Our target is an ArsR family transcriptional regulator from Lentisphaeria.

Here is its sequence: MLEKIIGSQSRAEIFRKLFTKDAPTFYLRKLAREAGFSAPVIHRELRNLLDLGLVHQNTDGNRINFSANRKHPLFPVICKLVEKTVHLEQ

And here is the starting antibody Fv, numbered sequentially along each chain: VH: QVQLVQSGAEVKKPGSSVKVSCKASGYTFTDYYMEWVRQAPGQGLEWMGIIGPDDGVADYNQRFKGRVTITADESTSTAYMELSSLRSEDTAVYYCARDDITDSTGFDLWGQGTLVTVSS VL: DIVMTQTPLSLSVTPGQPASISCRSSQSLLLSDGDSVLHWYLQKPGQSPQLLIYEASNRASGVPDRFSGSGSGTDFTLKISRVEAEDVGVYYCMQHLRDPVTFGQGTKLEIK

Predicted complex (target, then binder):
Amino acid sequence: MLEKIIGSQSRAEIFRKLFTKDAPTFYLRKLAREAGFSAPVIHRELRNLLDLGLVHQNTDGNRINFSANRKHPLFPVICKLVEKTVHLEQ
Amino acid sequence: QVQLVQSGAEVKKPGSSVKVSCKASGYTFTDYYMEWVRQAPGQGLEWMGIIGPDDGVADYNQRFKGRVTITADESTSTAYMELSSLRSEDTAVYYCARDDITDSTGFDLWGQGTLVTVSS
Amino acid sequence: DIVMTQTPLSLSVTPGQPASISCRSSQSLLLSDGDSVLHWYLQKPGQSPQLLIYEASNRASGVPDRFSGSGSGTDFTLKISRVEAEDVGVYYCMQHLRDPVTFGQGTKLEIK
């Protein structure tokens, strides 16, 4: 459902992982593994989301970490969209 | 010069393990993933796994079912692939290849390959 | 796993003539921005593979312009406008949309 609304399966999986009320932080390889896509594909999609201001990137030592931008006006909207589409699929 | 140099050829018995090294030089090791690919004699290419320089975490082709361990040592710019419980069908040339962490542009640099022969 | 199917598996070409190699994936390799995660490699006799084309149509650094790639989604083509002796080897397509990375079976190019 979510991927059809968004038009991107990789972006939909990123939304499912990052856009929750807990707004978790993922390093790239973990996010890719949990989303079911290769790391380069997920990184490319994350760059697009960084450009939109929907995602933050930071470096912790040698790790590159990603999280949703909680301050973005669309953050609560996207979280709700993710939540509602998960319920519909159950 | 920009290169990946692998350890030398090995002859192994069934049931043993092999550890192949891949030393990177001439580029920033942490800007690239390291991929491992093998090629049995006269056959095509088979992906084994990847290690990320950002976290040192590896992911594997499930076909190997826990027989492969991929590691990296950032301080020496060297990646390693260890294959355990060797069988005759593991006879192959083993390659390392780099993959840009920031873009999906394919494997633009390959090691020279390491022949591993498994024979009784 | 995404299955990559190449045709033909073998190709014998007179020097100076064109060659064409087809690659088909079992799933779409298309990203939302319009690029496809499909790469082409050449393995010359006795050598490691070398990248020719990335993302279906972009030539890698140092690759002659007689090589071109086209296609999107599930169907891809590598073309050599005028085959030269140095083009001998095995050509592989590869997808990296999803792990595991998968390759086509290879297409062996020979000179008549």
């Amino acid at each position: 459902m979510l991927e059809k609304i968004i038009g991107s399966q990789s972006r939909a999986e990123i939304f499912r992982k990052l856009f929750t009320k807990d707004a978790p932080t993922f390093y790239l390889r973990k996010l890719a593994r949990e989303a079911g896509f290769s790391a380069p594909v997920i990184h490319r999609e994350l760059r697009n989301l960084l450009d939109l201001g929907l995602v933050h990137q930071n470096t912790d030592g040698n790790r590159i970490n990603f999280s949703a931008n909680r301050k973005h006006p669309l953050f609560p909207v996207i979280c709700k969209l993710v939540e509602k589409t998960v319920h519909l699929e159950q | 010069q920009v290169q990946l140099v692998q350890s030398g050829a090995e002859v192994k018995k069934p049931g043993s393990s092999v550890k192949v090294s891949c030393k990177a030089s001439g580029y920033t090791f942490t800007d690239y993933y390291m991929e491992w690919v093998r090629q049995a004699p006269g056959q095509g290419l088979e992906w084994m796994g990847i290690i990320g320089p950002d976290d040192g975490v590896a992911d594997y082709n499930q076909r190997f079912k826990g027989r492969v361990t991929i590691t990296a040592d950032e301080s020496t710019s060297t990646a390693y692939m260890e294959l355990s419980s060797l069988r005759s069908e593991d006879t192959a040339v083993y390659y390392c290849a780099r993959d840009d962490i920031t873009d999906s542009t394919g494997f633009d640099l390959w090691g020279q390959g390491t022949l591993v022969t498994v024979s009784s | 796993d995404i299955v990559m199917t190449q045709t033909p598996l073998s190709l014998s070409v007179t020097p100076g003539q064109p060659a064409s190699i087809s690659c088909r994936s079992s799933q779409s390799l298309l990203l939302s921005d319009g690029d496809s995660v499909l790469h082409w490699y050449l393995q010359k006799p006795g050598q490691s593979p070398q990248l020719l084309i990335y993302e279906a149509s972009n030539r890698a650094s140092g690759v002659p312009d007689r090589f071109s790639g086209s296609g999107s989604g599930t169907d891809f083509t590598l073309k050599i406008s005028r085959v030269e002796a140095e083009d001998v080897g095995v050509y592989y397509c590869m997808q990296h949309l999803r792990d595991p990375v998968t390759f086509g079976q290879g297409t062996k190019l020979e000179i008549k």

Every structure and binding effect you'll meet is computed; none is measured.

## Candidate 1

We begin with D54W in the heavy chain (HC) and R98H in the light chain (LC). Placed in the template, our best design so far, they shift predicted binding unfavorably.

HC D54 only grazes target N62. LC R98 does more, hydrogen bonding to target Q9 and the G36 backbone while resting against F37. Histidine may be too short for that job, but the candidate has no reliable pose, so we can't separate the replacements. We keep the starting design.

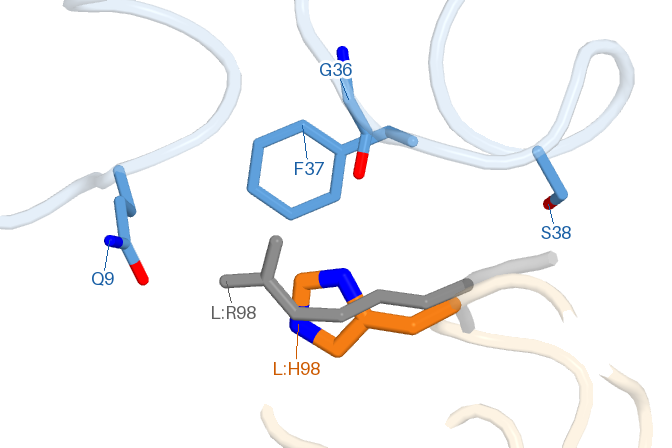
LC R98H beside target Q9, G36 and F37, with the old side chain gray, the new one orange and the target blue. Only one of the repeated predictions is pictured each time, with dashes for its possible hydrogen bonds; some don't hold up in repeat predictions, and the text doesn't count them.

## Candidate 2

Now HC I101V, T105N and G106A, with LC D99L: likely a poorer binder than the template, by prediction.

HC I101 makes a backbone hydrogen bond with target H43, and LC D99 touches target S38. HC T105 and G106 have no lasting contact. Replacing a flexible glycine could reshape CDR-H3, though without a dependable pose that is a guess.

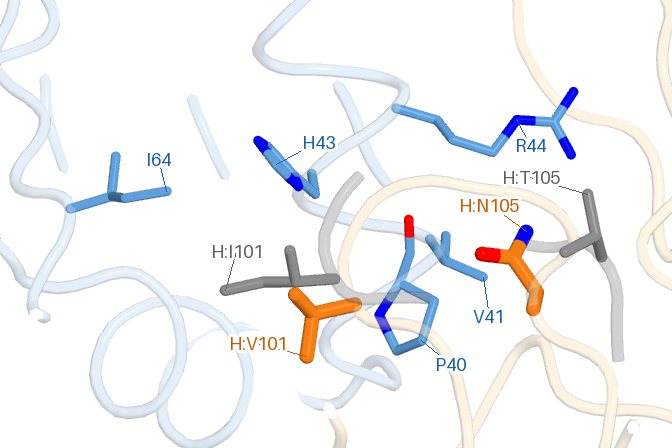
HC I101V and T105N, with target P40, H43 and R44.

## Candidate 3

Let's look at HC D99Q with LC H96I. The predicted call: they enhance binding.

HC Q99 settles against target P40, which the aspartate hardly reached. LC I96 keeps the backbone hydrogen bond with target S38 but gives up histidine's packing on S38 and P40. Elsewhere, HC D55 gains salt bridges to target R29 and R33, and HC T102 a backbone hydrogen bond with target H43. A longer, neutral side chain plausibly suits proline's nonpolar ring, but the credit belongs to the pair. This becomes our template.

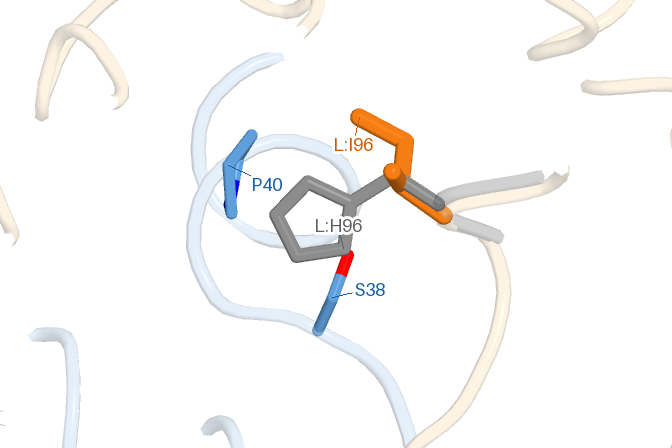
LC H96I beside target S38 and P40.

## Candidate 4

HC D54K and LC L97I, placed in this template, shift predicted binding sharply for the worse.

HC D54 now lies against target R29, forms a salt bridge with it, and makes a backbone hydrogen bond with R63. Lysine would bring positive charge to those arginines. LC L97I looks milder, rearranging a hydrophobic side chain against target F37 and V41. Repulsion is a reasonable suspect, but no trustworthy pose emerges to confirm it.

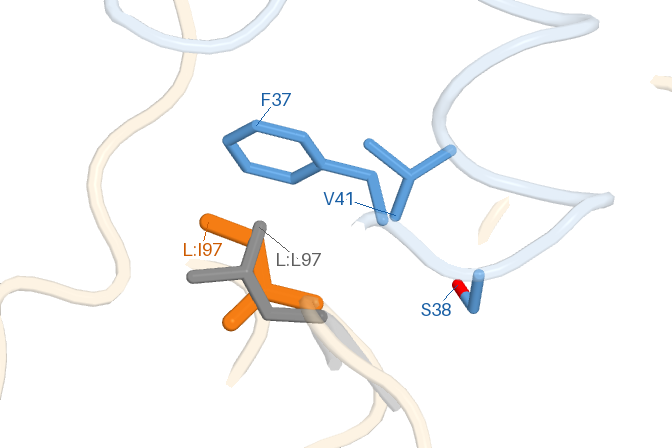
LC L97I beside target F37, S38 and V41.

## Candidate 5

HC D54H and LC D33W in the binder: expected to bind far more poorly than the template.

Each removes a salt-bridging aspartate, HC D54 from target R29 and LC D33 from target R44. Neither new ring supplies a negative charge, which may explain why the antibody can't be placed with confidence.

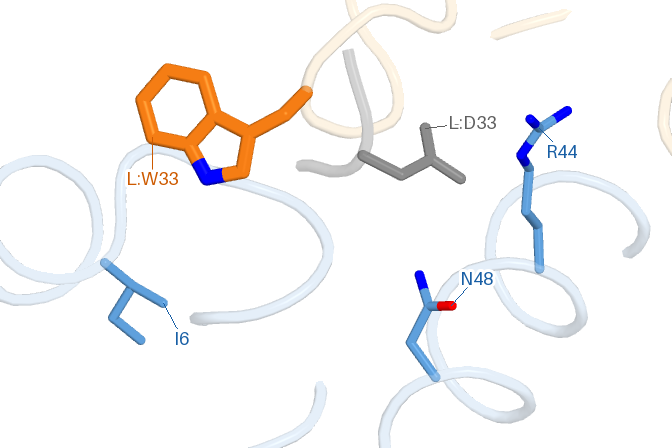
LC D33W laid onto the template's pose, near target I6, R44 and N48.

## Candidate 6

Next come HC S104T and LC D35N, L97I and V101Y. The prediction is stronger binding.

HC T104 keeps serine's hydrogen bond to target R44 and, with an extra methyl group, extends its packing from P40 to V41 and R44. LC Y101 reaches target S38, where valine had no steady contact.

There are costs. LC N35 still leans on target R44 but loses the salt bridge. LC I97 holds target F37 and the S38 backbone, yet both it and LC V37 lose target V41. The added packing perhaps outweighs these losses, and we carry all four replacements forward.

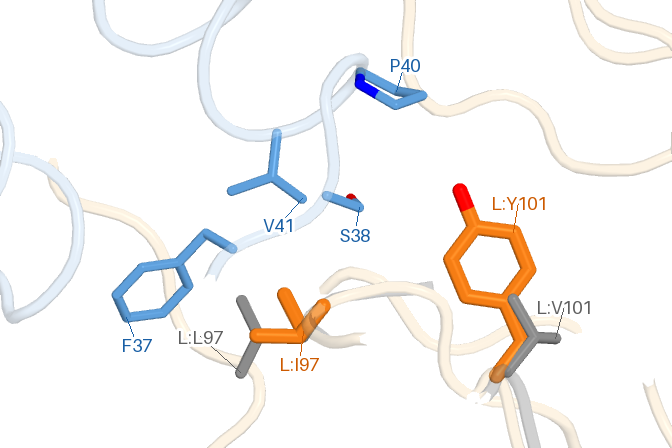
LC L97I and V101Y, with target F37, S38, P40 and V41.

## Candidate 7

Put HC Q99E and LC I96N, I97L and Y101V into the template, and predicted binding shifts very unfavorably.

HC E99 still meets target P40, LC N96 keeps the backbone bond with target S38, and LC L97 regains target V41. But tyrosine's contact with S38 goes, and HC D54 loses target R29, even as HC D103 gains a salt bridge to target R44. Charge beside the proline may be costly, though the contacts only partly explain so large a drop.

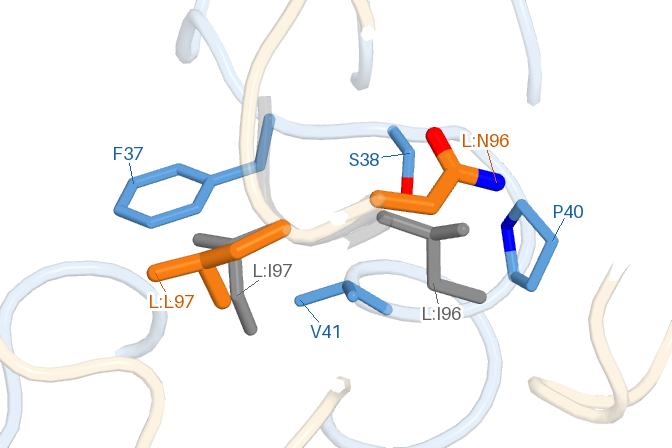
LC I97L and I96N, with target F37, S38, P40 and V41.

## Candidate 8

HC Q99E, T104N and F107L, with LC I97L: predicted to be a poorer binder than the template.

HC E99 now only brushes target P40. HC N104 touches that proline and bonds to its backbone, but gives up threonine's hold on target V41 and R44. HC position 107 stays out of contact, while LC L97 and V37 recover target V41. That recovery apparently doesn't make up for the losses in CDR-H3.

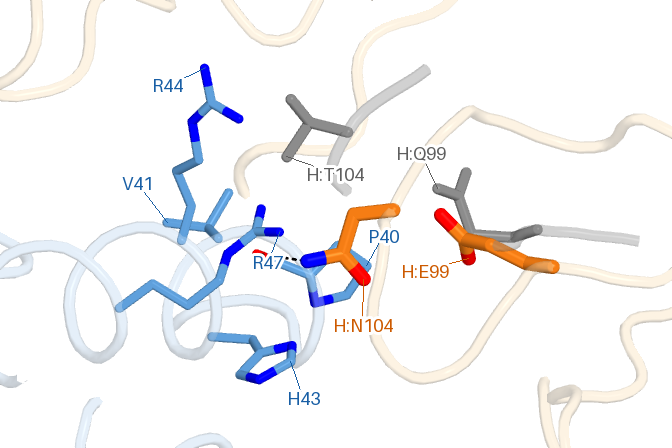
HC T104N and Q99E, with target P40, V41 and R44.

## Candidate 9

Consider HC G52Q, D54S and T104Y. The predicted call: they greatly reduce binding.

HC G52 skims target R29, HC D54 pairs with that arginine's charge, and HC T104 nestles against target P40, V41 and R44. So we remove a charge and add bulk where room may be scarce. With no convincing pose, crowding remains an inference.

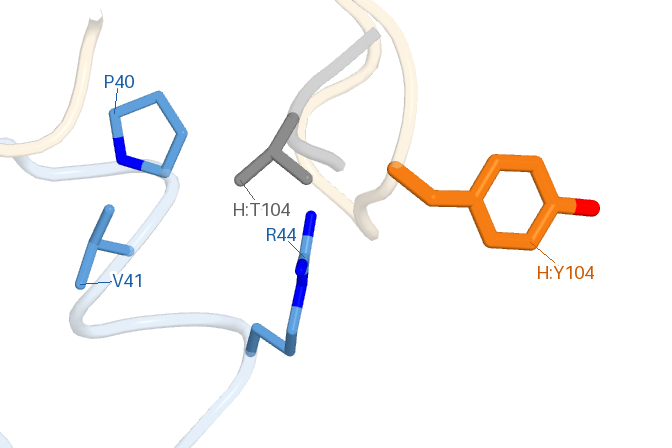
HC T104Y beside target P40, V41 and R44.

## Candidate 10

HC D55E with LC D33W and I96W, placed in the template, moves predicted binding strongly downward.

HC D55 hydrogen bonds to target Y27 and bridges R29 and R33; glutamate keeps the charge but pushes it farther out. The tryptophans remove LC D33's salt bridge to target R44 and enlarge LC position 96 beside target S38. Any of these could hurt, and the pose is too uncertain to say which.

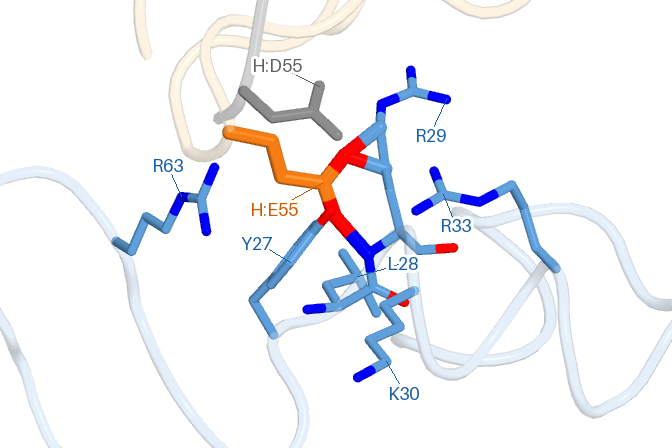
HC D55E, with target Y27, R29, R33 and R63.

## Candidate 11

HC T104D with LC N35D, I97L and Y101V: by prediction, a far poorer binder than the template.

The LC replacements undo those of candidate 6, next to target R44, F37 and S38. That gives us a useful comparison, because this sequence differs from candidate 3 only in having aspartate for serine at HC 104. Candidate 3 has a credible pose, and this one doesn't. A carboxylate probably sits badly against nonpolar target P40 and V41, even with R44 nearby.

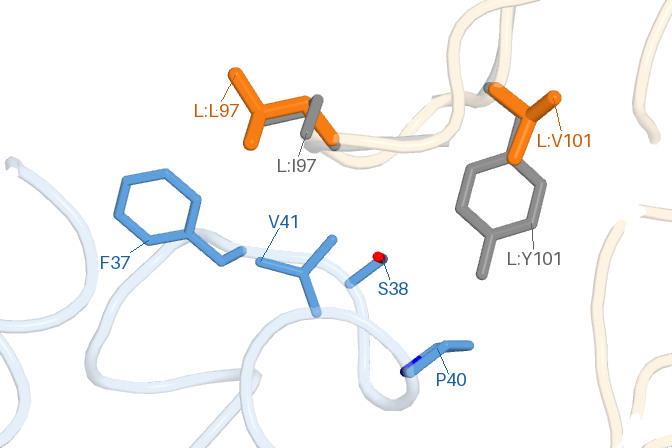
LC I97L and Y101V, with target F37, S38, P40 and V41.

## Candidate 12

Take HC D55K and I101V, with LC R98S and D99I. The prediction is reduced binding.

HC K55 abandons target Y27, R29 and R33 for N62 and R63, where positive charge faces positive charge. LC S98 loses arginine's hydrogen bonds and its contact with target F37. HC V101 keeps the backbone bond with target H43, and LC I99 loses only a glancing touch on target S38. The lysine and serine therefore look the likelier causes.

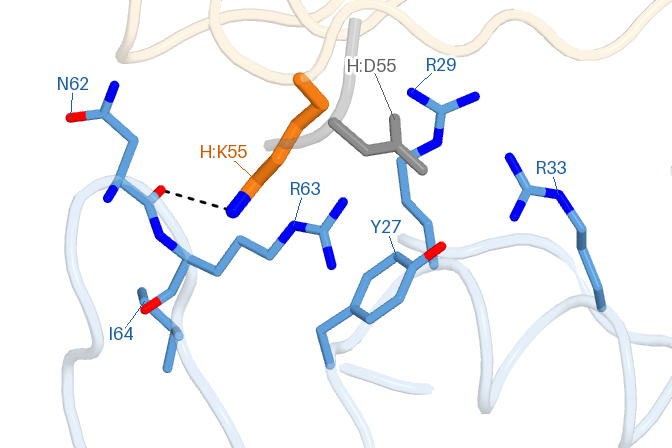
HC D55K, with target Y27, R29, R33, N62 and R63.

## Candidate 13

HC F107L and LC V37L, introduced into the template, shift modelled binding unfavorably.

Neither original residue holds the target steadily. HC L107 doesn't either, and LC L37 merely grazes target V41 and R44. Farther off, HC Y33 and D54 lose packing against target R29, although HC D55 picks up target R63 and LC S32 target S8. These positions may support the loops from behind.

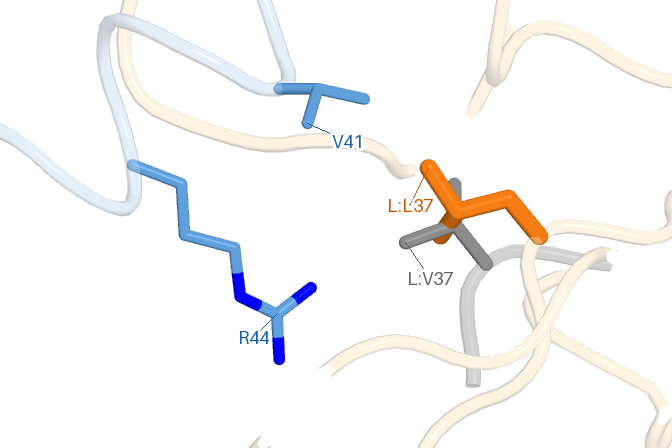
LC V37L beside target V41 and R44.

## Candidate 14

HC T30K and T105I, with LC D99L: predicted to be a better binder than the template.

HC K30 just reaches target N62, where threonine had no lasting contact. HC position 105 stays off the target, and LC L99 loses aspartate's faint touch on target S38. The contacts don't explain this gain. Notice that LC D99L also appeared in candidate 2, so a group's result needn't apply to each member. All three go into the template.

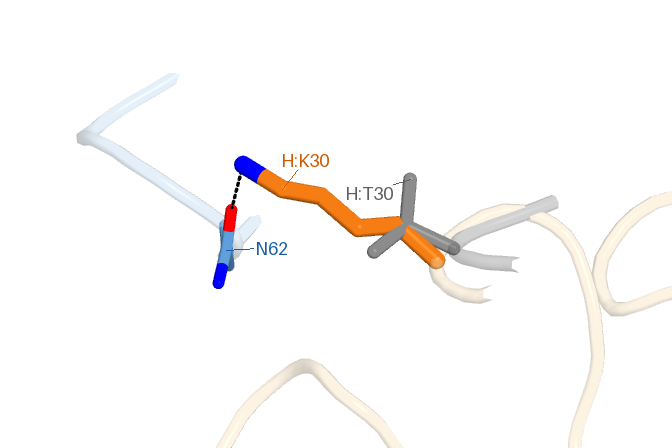
HC T30K near target N62.

## Candidate 15

Let's look at HC D54E and A58V, with LC L31N. The predicted call: they reduce binding.

HC E54 touches target R29 and R63 but loses aspartate's salt bridge and backbone bond, suggesting that length matters as well as charge. HC V58, like alanine, hardly meets target R29. LC N31 loosens leucine's packing on target V41 and R44, and neighboring LC S32 loses hydrogen bonding with target R11 and its backbone bond with E45.

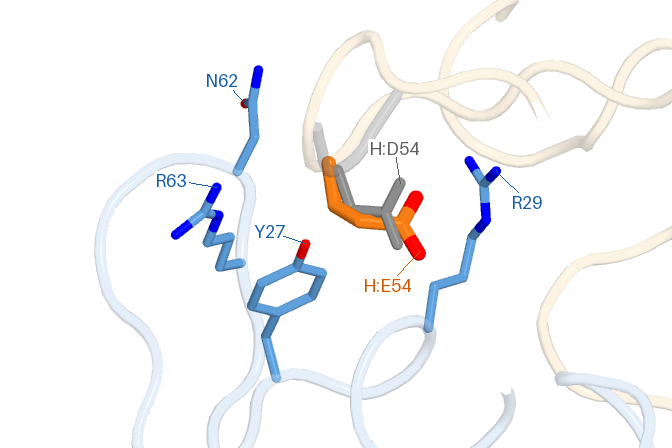
HC D54E, with target Y27, R29, N62 and R63.

## Candidate 16

HC D55V and LC L31Q, placed in the template, shift predicted binding steeply for the worse.

Valine can't reproduce HC D55's salt bridges to target R29 and R33 or its hydrogen bond to Y27. Glutamine puts a polar group where LC L31 rests on target V41 and R44. Both plausibly cost something, but we have no reliable pose to check.

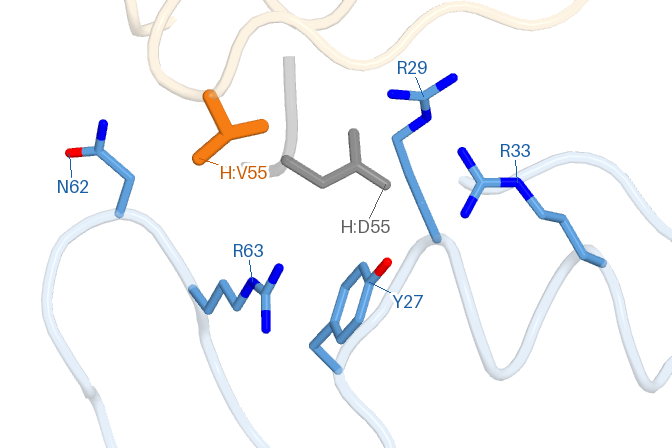
HC D55V laid onto the template's pose, near target Y27, R29 and R33.

## What this target wants

Our best design is candidate 14, predicted to bind far better than the start, with a moderately confident interface. It carries HC T30K, D99Q, S104T and T105I, and LC D35N, H96I, L97I, D99L and V101Y.

Here is its sequence: VH: QVQLVQSGAEVKKPGSSVKVSCKASGYTFKDYYMEWVRQAPGQGLEWMGIIGPDDGVADYNQRFKGRVTITADESTSTAYMELSSLRSEDTAVYYCARQDITDTIGFDLWGQGTLVTVSS VL: DIVMTQTPLSLSVTPGQPASISCRSSQSLLLSDGNSVLHWYLQKPGQSPQLLIYEASNRASGVPDRFSGSGSGTDFTLKISRVEAEDVGVYYCMQIIRLPYTFGQGTKLEIK

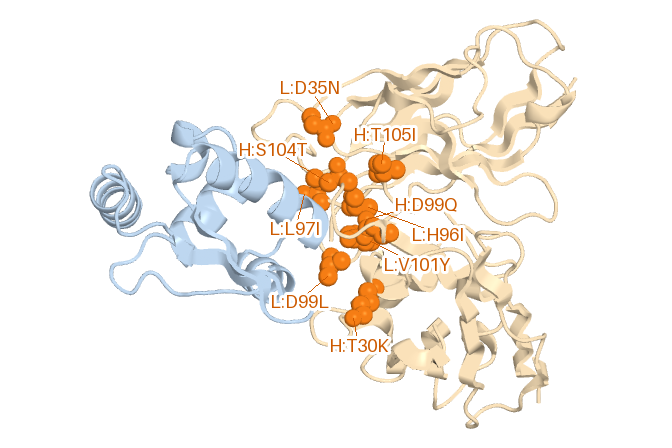
The final complex, with the target pale blue, the binder pale orange and side chains that differ from the start as orange spheres.

First, the predictions favor acidic side chains facing the target's arginines: HC D54, D55 and D59 around target R29 and R33, and LC D33 and E55 at target R44.

Second, they favor neutral, well-fitted side chains around target F37 through V41. That means aromatic HC Y33 and LC Y101, glutamine at HC 99, compact threonine at HC 104, and hydrophobic LC L31 and I97. Backbone hydrogen bonds from LC I96 and I97 hold target S38, while the long LC R98 reaches target Q9 and G36.

Because replacements came in groups, most single-position lessons remain inferences. Still, the predictions lean against replacing the aspartates at HC 54, HC 55 and LC 33, shortening LC R98, making LC 31 polar, or disturbing HC F107. Above all, they favor keeping charge and bulk away from HC 104, and keeping short acids where the arginines can reach them.